Client: The surface my minibinder covers on the methionine sulfoxide reductase MsrB is mostly loops, with a few strand and helix residues.

The target sequence is: MSNESDHAPTSDEEWRERLSDEEYRILREAGTEAPFSGEYVDHKDDGSYACAGCGAELFESGTKFESGCGWPSFYDVDDDRVETRTDTSHGMRRTEVLCANCGGHLGHVFEDGPEPTGKRYCINSVALEFDDE

The starting binder is: NFFEKLSEEEFKEILRINFKLAQPFGPPPKDEKDFEENVEVLVKIAKKEGNKKVIERFMKFFYKNYILR

This is the structural model for those sequences.
């Protein structure tokens, strides 16, 4: 068990100090990276994706698929790794996806995904850190 | 090619239009500041890879989401 989560920042100032400007904009301010810009959009290696903010494990490469949407897309995730909440901003109803450990904004989930789940977790690359093990 | 001869401002306006059209199919920018920062990121990518390549990615996106859905 890692002790890093026990020392995760508790204030905006601590997060700003730990995170790059782009990571902060995404994880803490709920921003979205530009489409097609992310390191993991076309990434196909076997491994896992952790939260870039706190290090908690989030997504597995085996659920990653090519969606054509311009962001890394996954069709599944273990329920205890993420949290979801309704987002009605911009005149649309979307479902926000957050890291269950640190509350960092990851992206959104849509219901237009492939079998077996029908879900498309559309996640910012900046919010993720890949581990090839 | 045509896209490589545009001024930076002309290219940014094309990017804004394409990004707006893509928004129903992806996570939204948080606000106007976030949107404009994304446009600047796309400009930086285009300086490295070429304006045409960035636009081609949007065209493939639109084909899949507006034509094939």
């Amino acid at each position: 068990m890692s002790n890093e989560s026990d020392h995760a920042p508790t204030s905006d100032e601590e997060w700003r100090e730990r995170l790059s400007d782009e990571e902060y904009r995404i994880l803490r301010e709920a921003g979205t990276e530009a489409p097609f810009s992310g390191e993991y959009v076309d990434h196909k290696d076997d491994g896992s994706y952790a939260c870039a903010g706190c290090g908690a494990e989030l997504f597995e490469s085996g659920t990653k698929f090519e969606s054509g949407c311009g962001w890394p897309s996954f069709y599944d995730v273990d329920d205890d790794r993420v949290e979801t909440r309704t987002d009605t901003s911009h005149g649309m109803r979307r479902t926000e996806v957050l890291c269950a450990n640190c509350g960092g904004h990851l992206g959104h989930v849509f219901e237009d995904g492939p079998e077996p789940t029908g879900k498309r977790y559309c996640i910012n690359s900046v919010a993720l850190e890949f581990d090839d093990e | 090619n045509f896209f490589e001869k545009l001024s930076e401002e002309e290219f940014k306006e094309i990017l804004r239009i394409n990004f707006k059209l893509a928004q129903p199919f992806g996570p939204p920018p948080k606000d106007e500041k976030d949107f404009e920062e994304n446009v600047e990121v796309l400009v930086k990518i285009a300086k490295k890879e070429g304006n045409k390549k960035v636009i081609e990615r949007f065209m493939k996106f639109f084909y899949k989401n507006y034509i094939l859905r």

Consultant: All structures and binding effects discussed here are computed, and would need experiments to confirm them.

Client: Can D34R in the binder be regarded as beneficial?

Consultant: No, it is predicted to be detrimental. D34, in the second helix, forms a salt bridge with target R25. Arginine has no reliably modelled position there, plausibly because like charges repel. The start remains the working design.

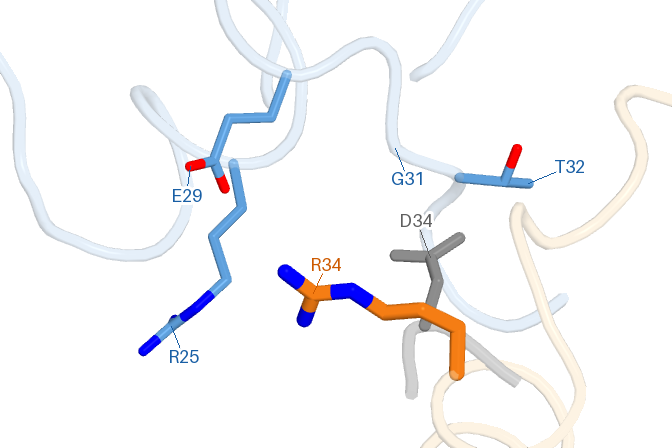
D34R with target R25, E29, G31 and T32, showing the old side chain in gray, the new in orange and the target's residues in blue. Each close-up shows one of several predicted models, with close polar atoms joined by dashes; the description keeps to bonds found in a majority of the models.

Client: Does N38W with R57K give the target a stronger partner?

Consultant: Yes, a stronger one in the model, and both enter the working design. In the second helix, N38 hydrogen-bonds to the backbone of target T32 and A34. Tryptophan keeps the T32 bond and spreads across target T32 through P35 and W71. Position 57 rests against target F36 either way, so the broad ring is the likelier contributor.

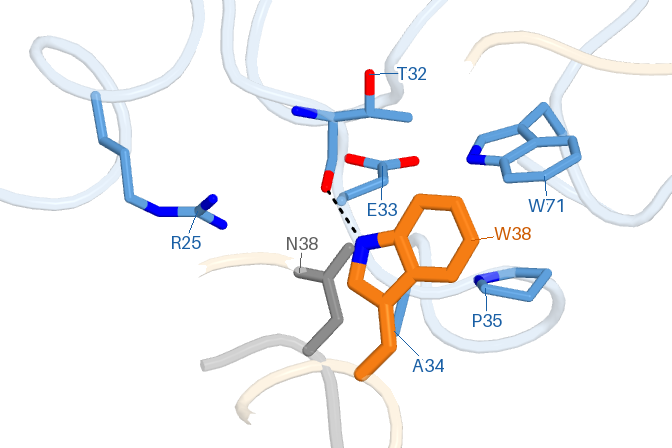
N38W with target T32 through P35 and W71.

Client: Say what W38N with L42I does to the interaction.

Consultant: It is predicted to loosen it, so neither is kept. Returning to asparagine gives up the ring's broad coverage, while position 42 shifts from target P35 to A34. A new salt bridge from binder R69 to target D112 apparently cannot compensate.

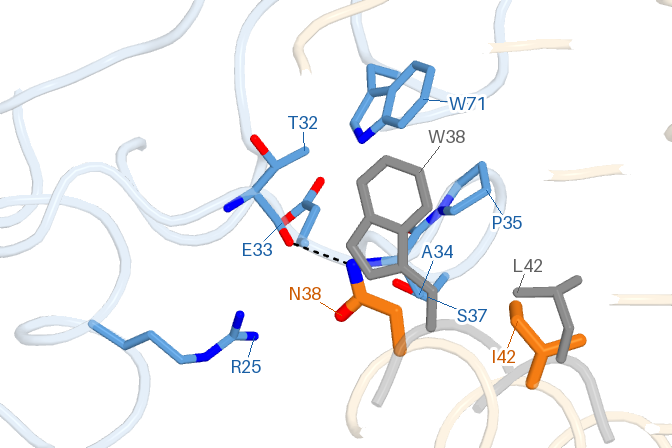
W38N and L42I with target T32 through P35, S37 and W71.

Client: I need a binder at least as good as the working design. Does D34E clear that bar?

Consultant: Yes, it is predicted to surpass it by far, and it is carried forward. Glutamate retains the salt bridge to target R25, adds packing against target G31 and T32, and hydrogen-bonds to the T32 backbone. Its extra methylene probably lets it serve both sites at once.

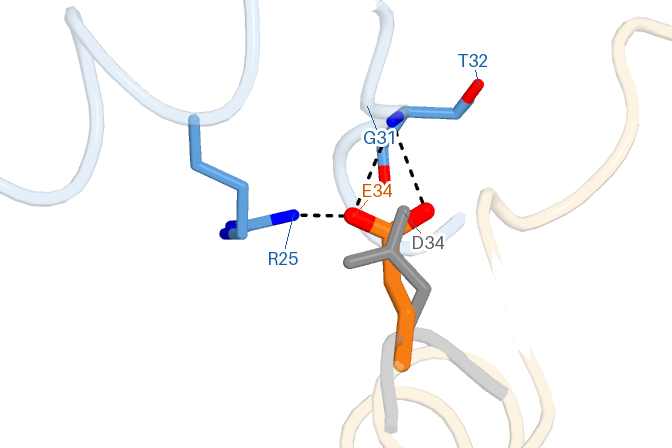
D34E with target R25, G31 and T32.

Client: Is F19L with N65Q beneficial for engaging the target?

Consultant: Yes, the computed effect is beneficial, and both stay. Leucine in the first helix touches target P35 as phenylalanine does, and position 65 in the third still only grazes target D112. The contacts do not explain the gain.

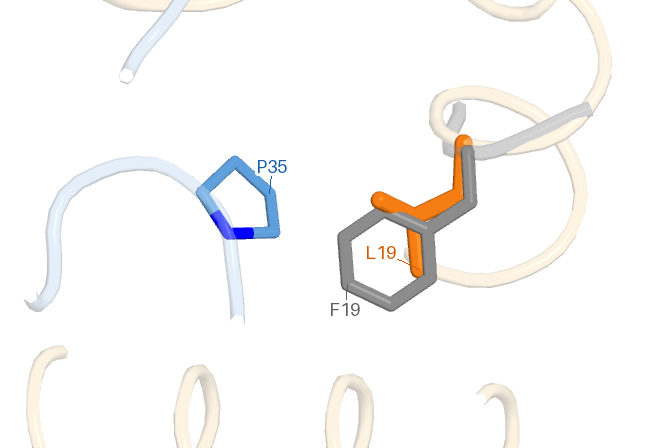
F19L beside target P35.

Client: Could you check whether Q23E with F58Q makes a stronger partner?

Consultant: No, an equivalent one is predicted, so the working design stands. E23 keeps the backbone hydrogen bond to target R94 and lies against target M92, while Q58 nearly loses contact with target F36. The substitutions may each be minor, or may cancel.

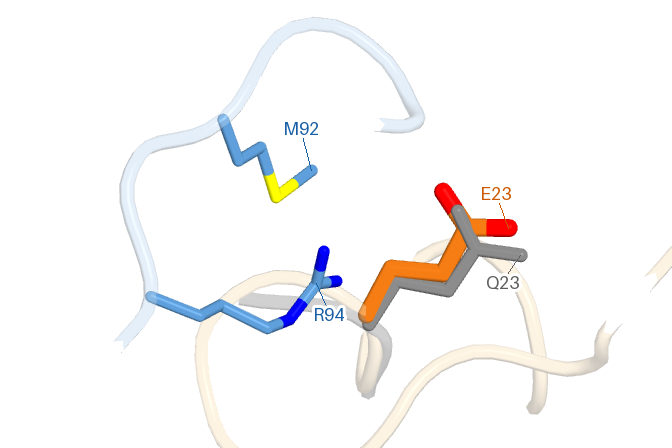
Q23E with target M92 and R94.

Client: What does P27W do to the interaction?

Consultant: It loosens the modelled interaction greatly. This loop proline nestles among target T32, W71, H108, F110 and C122. Tryptophan also reaches target R94 and I123, but binder Q23 and G26 lose their backbone hydrogen bonds to R94. Its bulk probably displaces a loop that proline holds in shape.

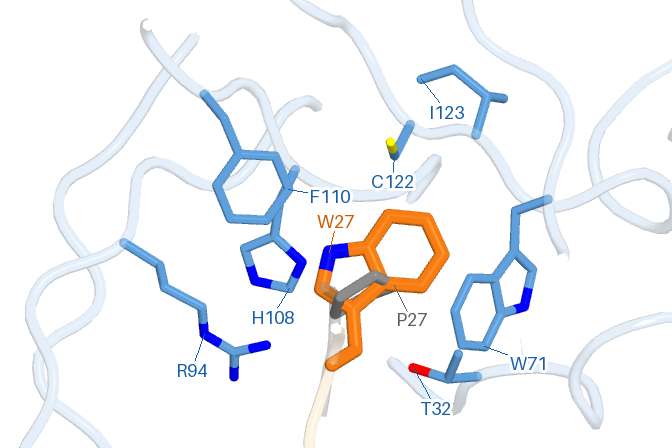
P27W among target T32, W71, R94, H108, F110, C122 and I123.

Client: Does the candidate with P24Y and Q65H at least match the working design?

Consultant: No, it is predicted to fall short. Loop position 24 still meets target M92, and H65 gains a hydrogen bond to target D112 and contact with target R120. Losing proline's rigidity might outweigh those additions, but the contacts alone give no explanation.

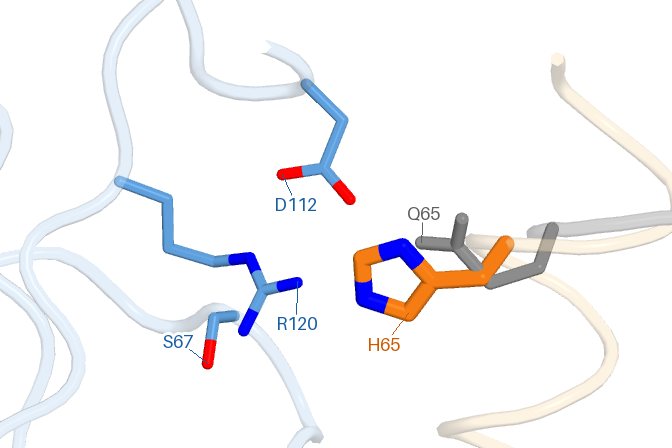
Q65H with target S67, D112 and R120.

Client: Can K20R be considered beneficial?

Consultant: No, it is expected to be inconsequential, and is not adopted. Neither side chain at this first-helix position makes lasting contact with the target.

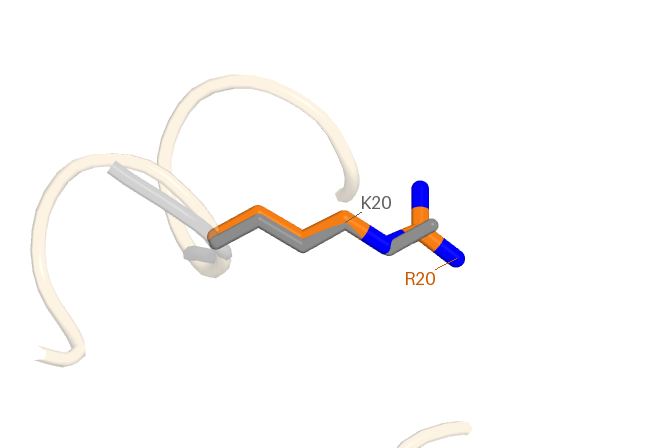
K20R, with no target residue near enough to draw.

Client: Would K30N with F61S give the target a stronger partner?

Consultant: No, a weaker one by prediction. Loop residue K30 trades its salt bridge with target E29 for a hydrogen bond to the backbone of target A30. In the third helix, serine swaps ring packing against target G68 and C69 for a bond to the G68 backbone. Either exchange could be responsible.

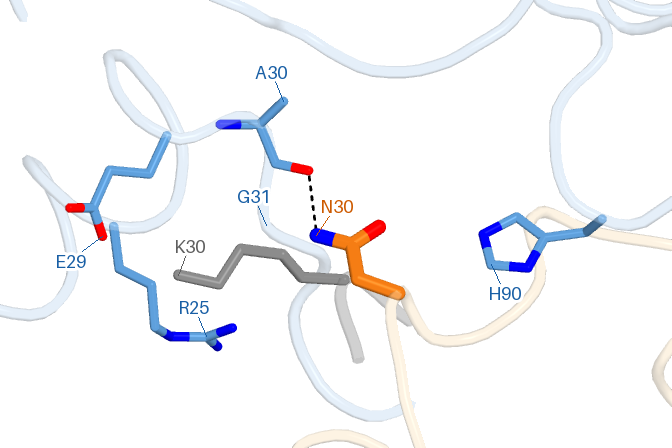
K30N with target E29, A30 and G31.

Client: Tell me what E34V with F61Y does to the interaction.

Consultant: It loosens it sharply in the model. Valine has neither the charge for target R25 nor glutamate's reach, and holds no stable contact. Y61 keeps target G68 but loses C69. Position 34 is the likelier cause, though this pair cannot establish that.

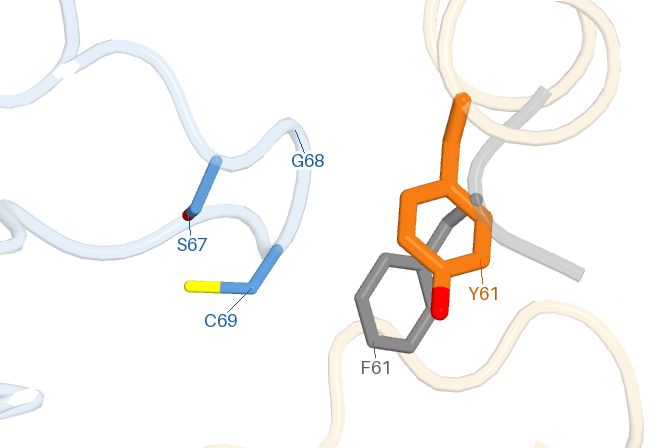
F61Y with target S67, G68 and C69.

Client: Is the L19Y and F25Y candidate at least as good as the working design?

Consultant: No, its predicted binding falls far short. Y19 touches target W71 as well as P35, and loop residue Y25 keeps the backbone bond to target R120. Nothing in these contacts explains the drop, although burying a hydroxyl without a partner can be costly.

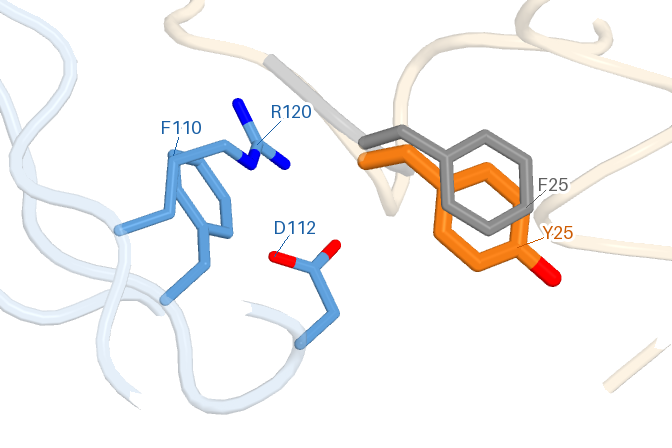
F25Y with target F110, D112 and R120.

Client: Does V41I benefit engagement of the target?

Consultant: No, the computed effect is negligible, so valine stays. Both side chains sit against target A34 from the second helix, and the extra carbon finds no new partner.

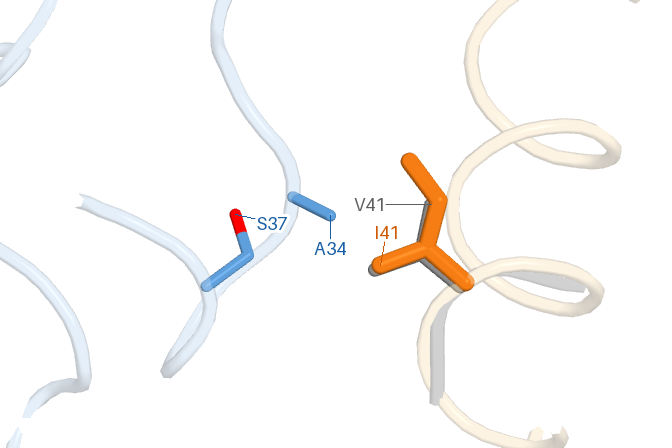
V41I with target A34 and S37.

Client: Check whether K30R with G50S makes a stronger partner.

Consultant: It makes an equivalent one in the model, and neither is kept. Arginine preserves the salt bridge to target E29, suggesting that either positive side chain serves. Loop position 50 has no consistent target contact before or after.

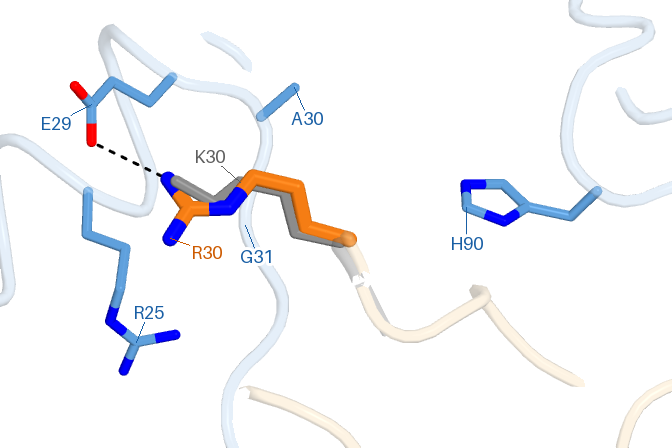
K30R with target R25, E29 and G31.

Client: How does E34D with W38Q affect the interaction?

Consultant: It is predicted to loosen it greatly. The salt bridge to target R25 and both hydrogen bonds to target T32 survive, but aspartate loses glutamate's packing, and glutamine lies against target A34 alone. Polar links without the close fit appear insufficient.

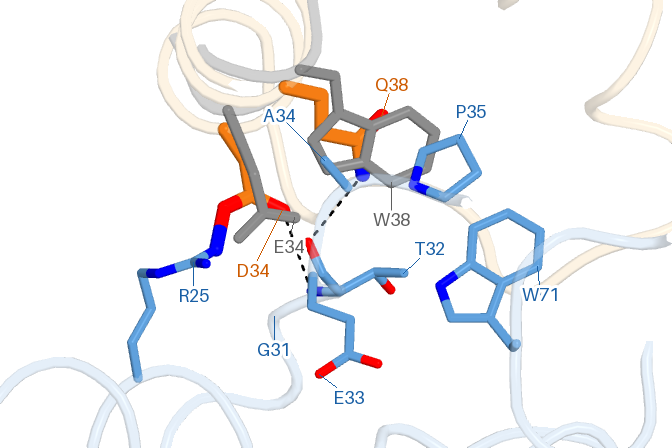
W38Q and E34D with target R25, G31 through P35 and W71.

Client: Does P24Y with E34Q meet the working design's standard?

Consultant: No, it is expected to fall far below it. Glutamine is about glutamate's size and still bonds to target T32, but cannot form the salt bridge with target R25. That suggests charge matters, although Y24, still against target M92, may share the blame.

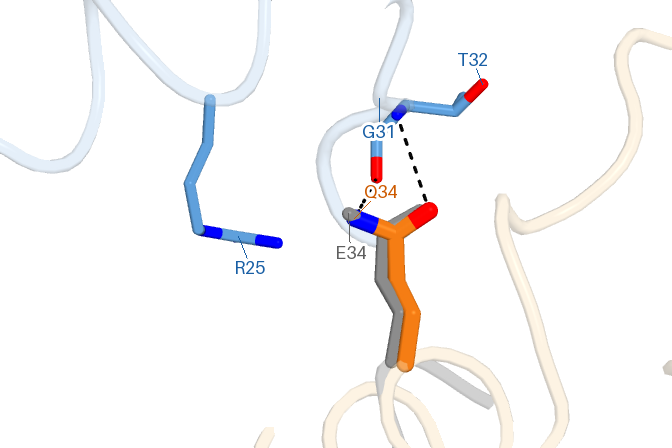
E34Q with target R25, G31 and T32.

Client: Can G26I with F62L be regarded as beneficial?

Consultant: Yes, it is beneficial by prediction, and both are carried forward. Loop residue I26 keeps the backbone bond to target R94 and adds nonpolar contact with target W71. Binder Q23 gains contacts with target M92 and R94, while binder L19 leaves target P35. Position 62 makes no persistent contact, so I26 is the more plausible contributor.

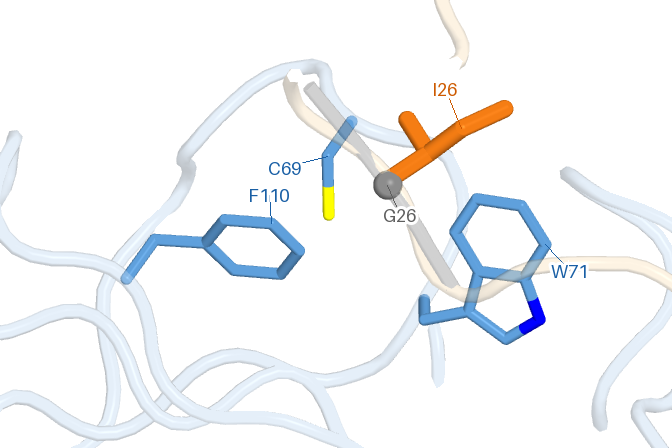
G26I with target C69, W71 and F110.

Client: Which design is best overall?

Consultant: The one combining F19L, G26I, D34E, N38W, R57K, F62L and N65Q. It is predicted to bind far better than the start, with a confidently modelled interface.

Its sequence is: NFFEKLSEEEFKEILRINLKLAQPFIPPPKDEKEFEEWVEVLVKIAKKEGNKKVIEKFMKFLYKQYILR

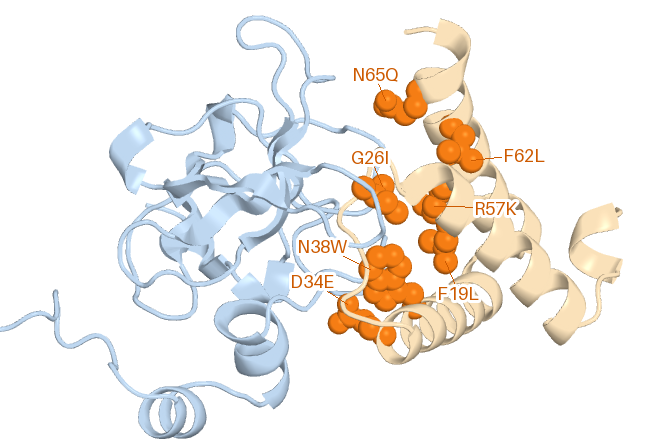
The final complex, with the target pale blue, the binder pale orange and side chains that differ from the start as orange spheres.

Client: What does this target want from a binder?

Consultant: The predictions favor glutamate at binder position 34, combining charge for target R25 with reach to T32, and a broad aromatic at 38 to cover target T32 through P35 and W71. They favor a binder loop that keeps its backbone bonds to target R94, with proline at 27.

Paired substitutions more tentatively support proline at binder position 24, isoleucine at 26, a positive charge at 30 facing target E29, and phenylalanine at 61 against target G68 and C69. The predictions argue against shortening, neutralizing or reversing the acid at 34, shrinking 38, placing tryptophan at 27, or putting tyrosines at both 19 and 25.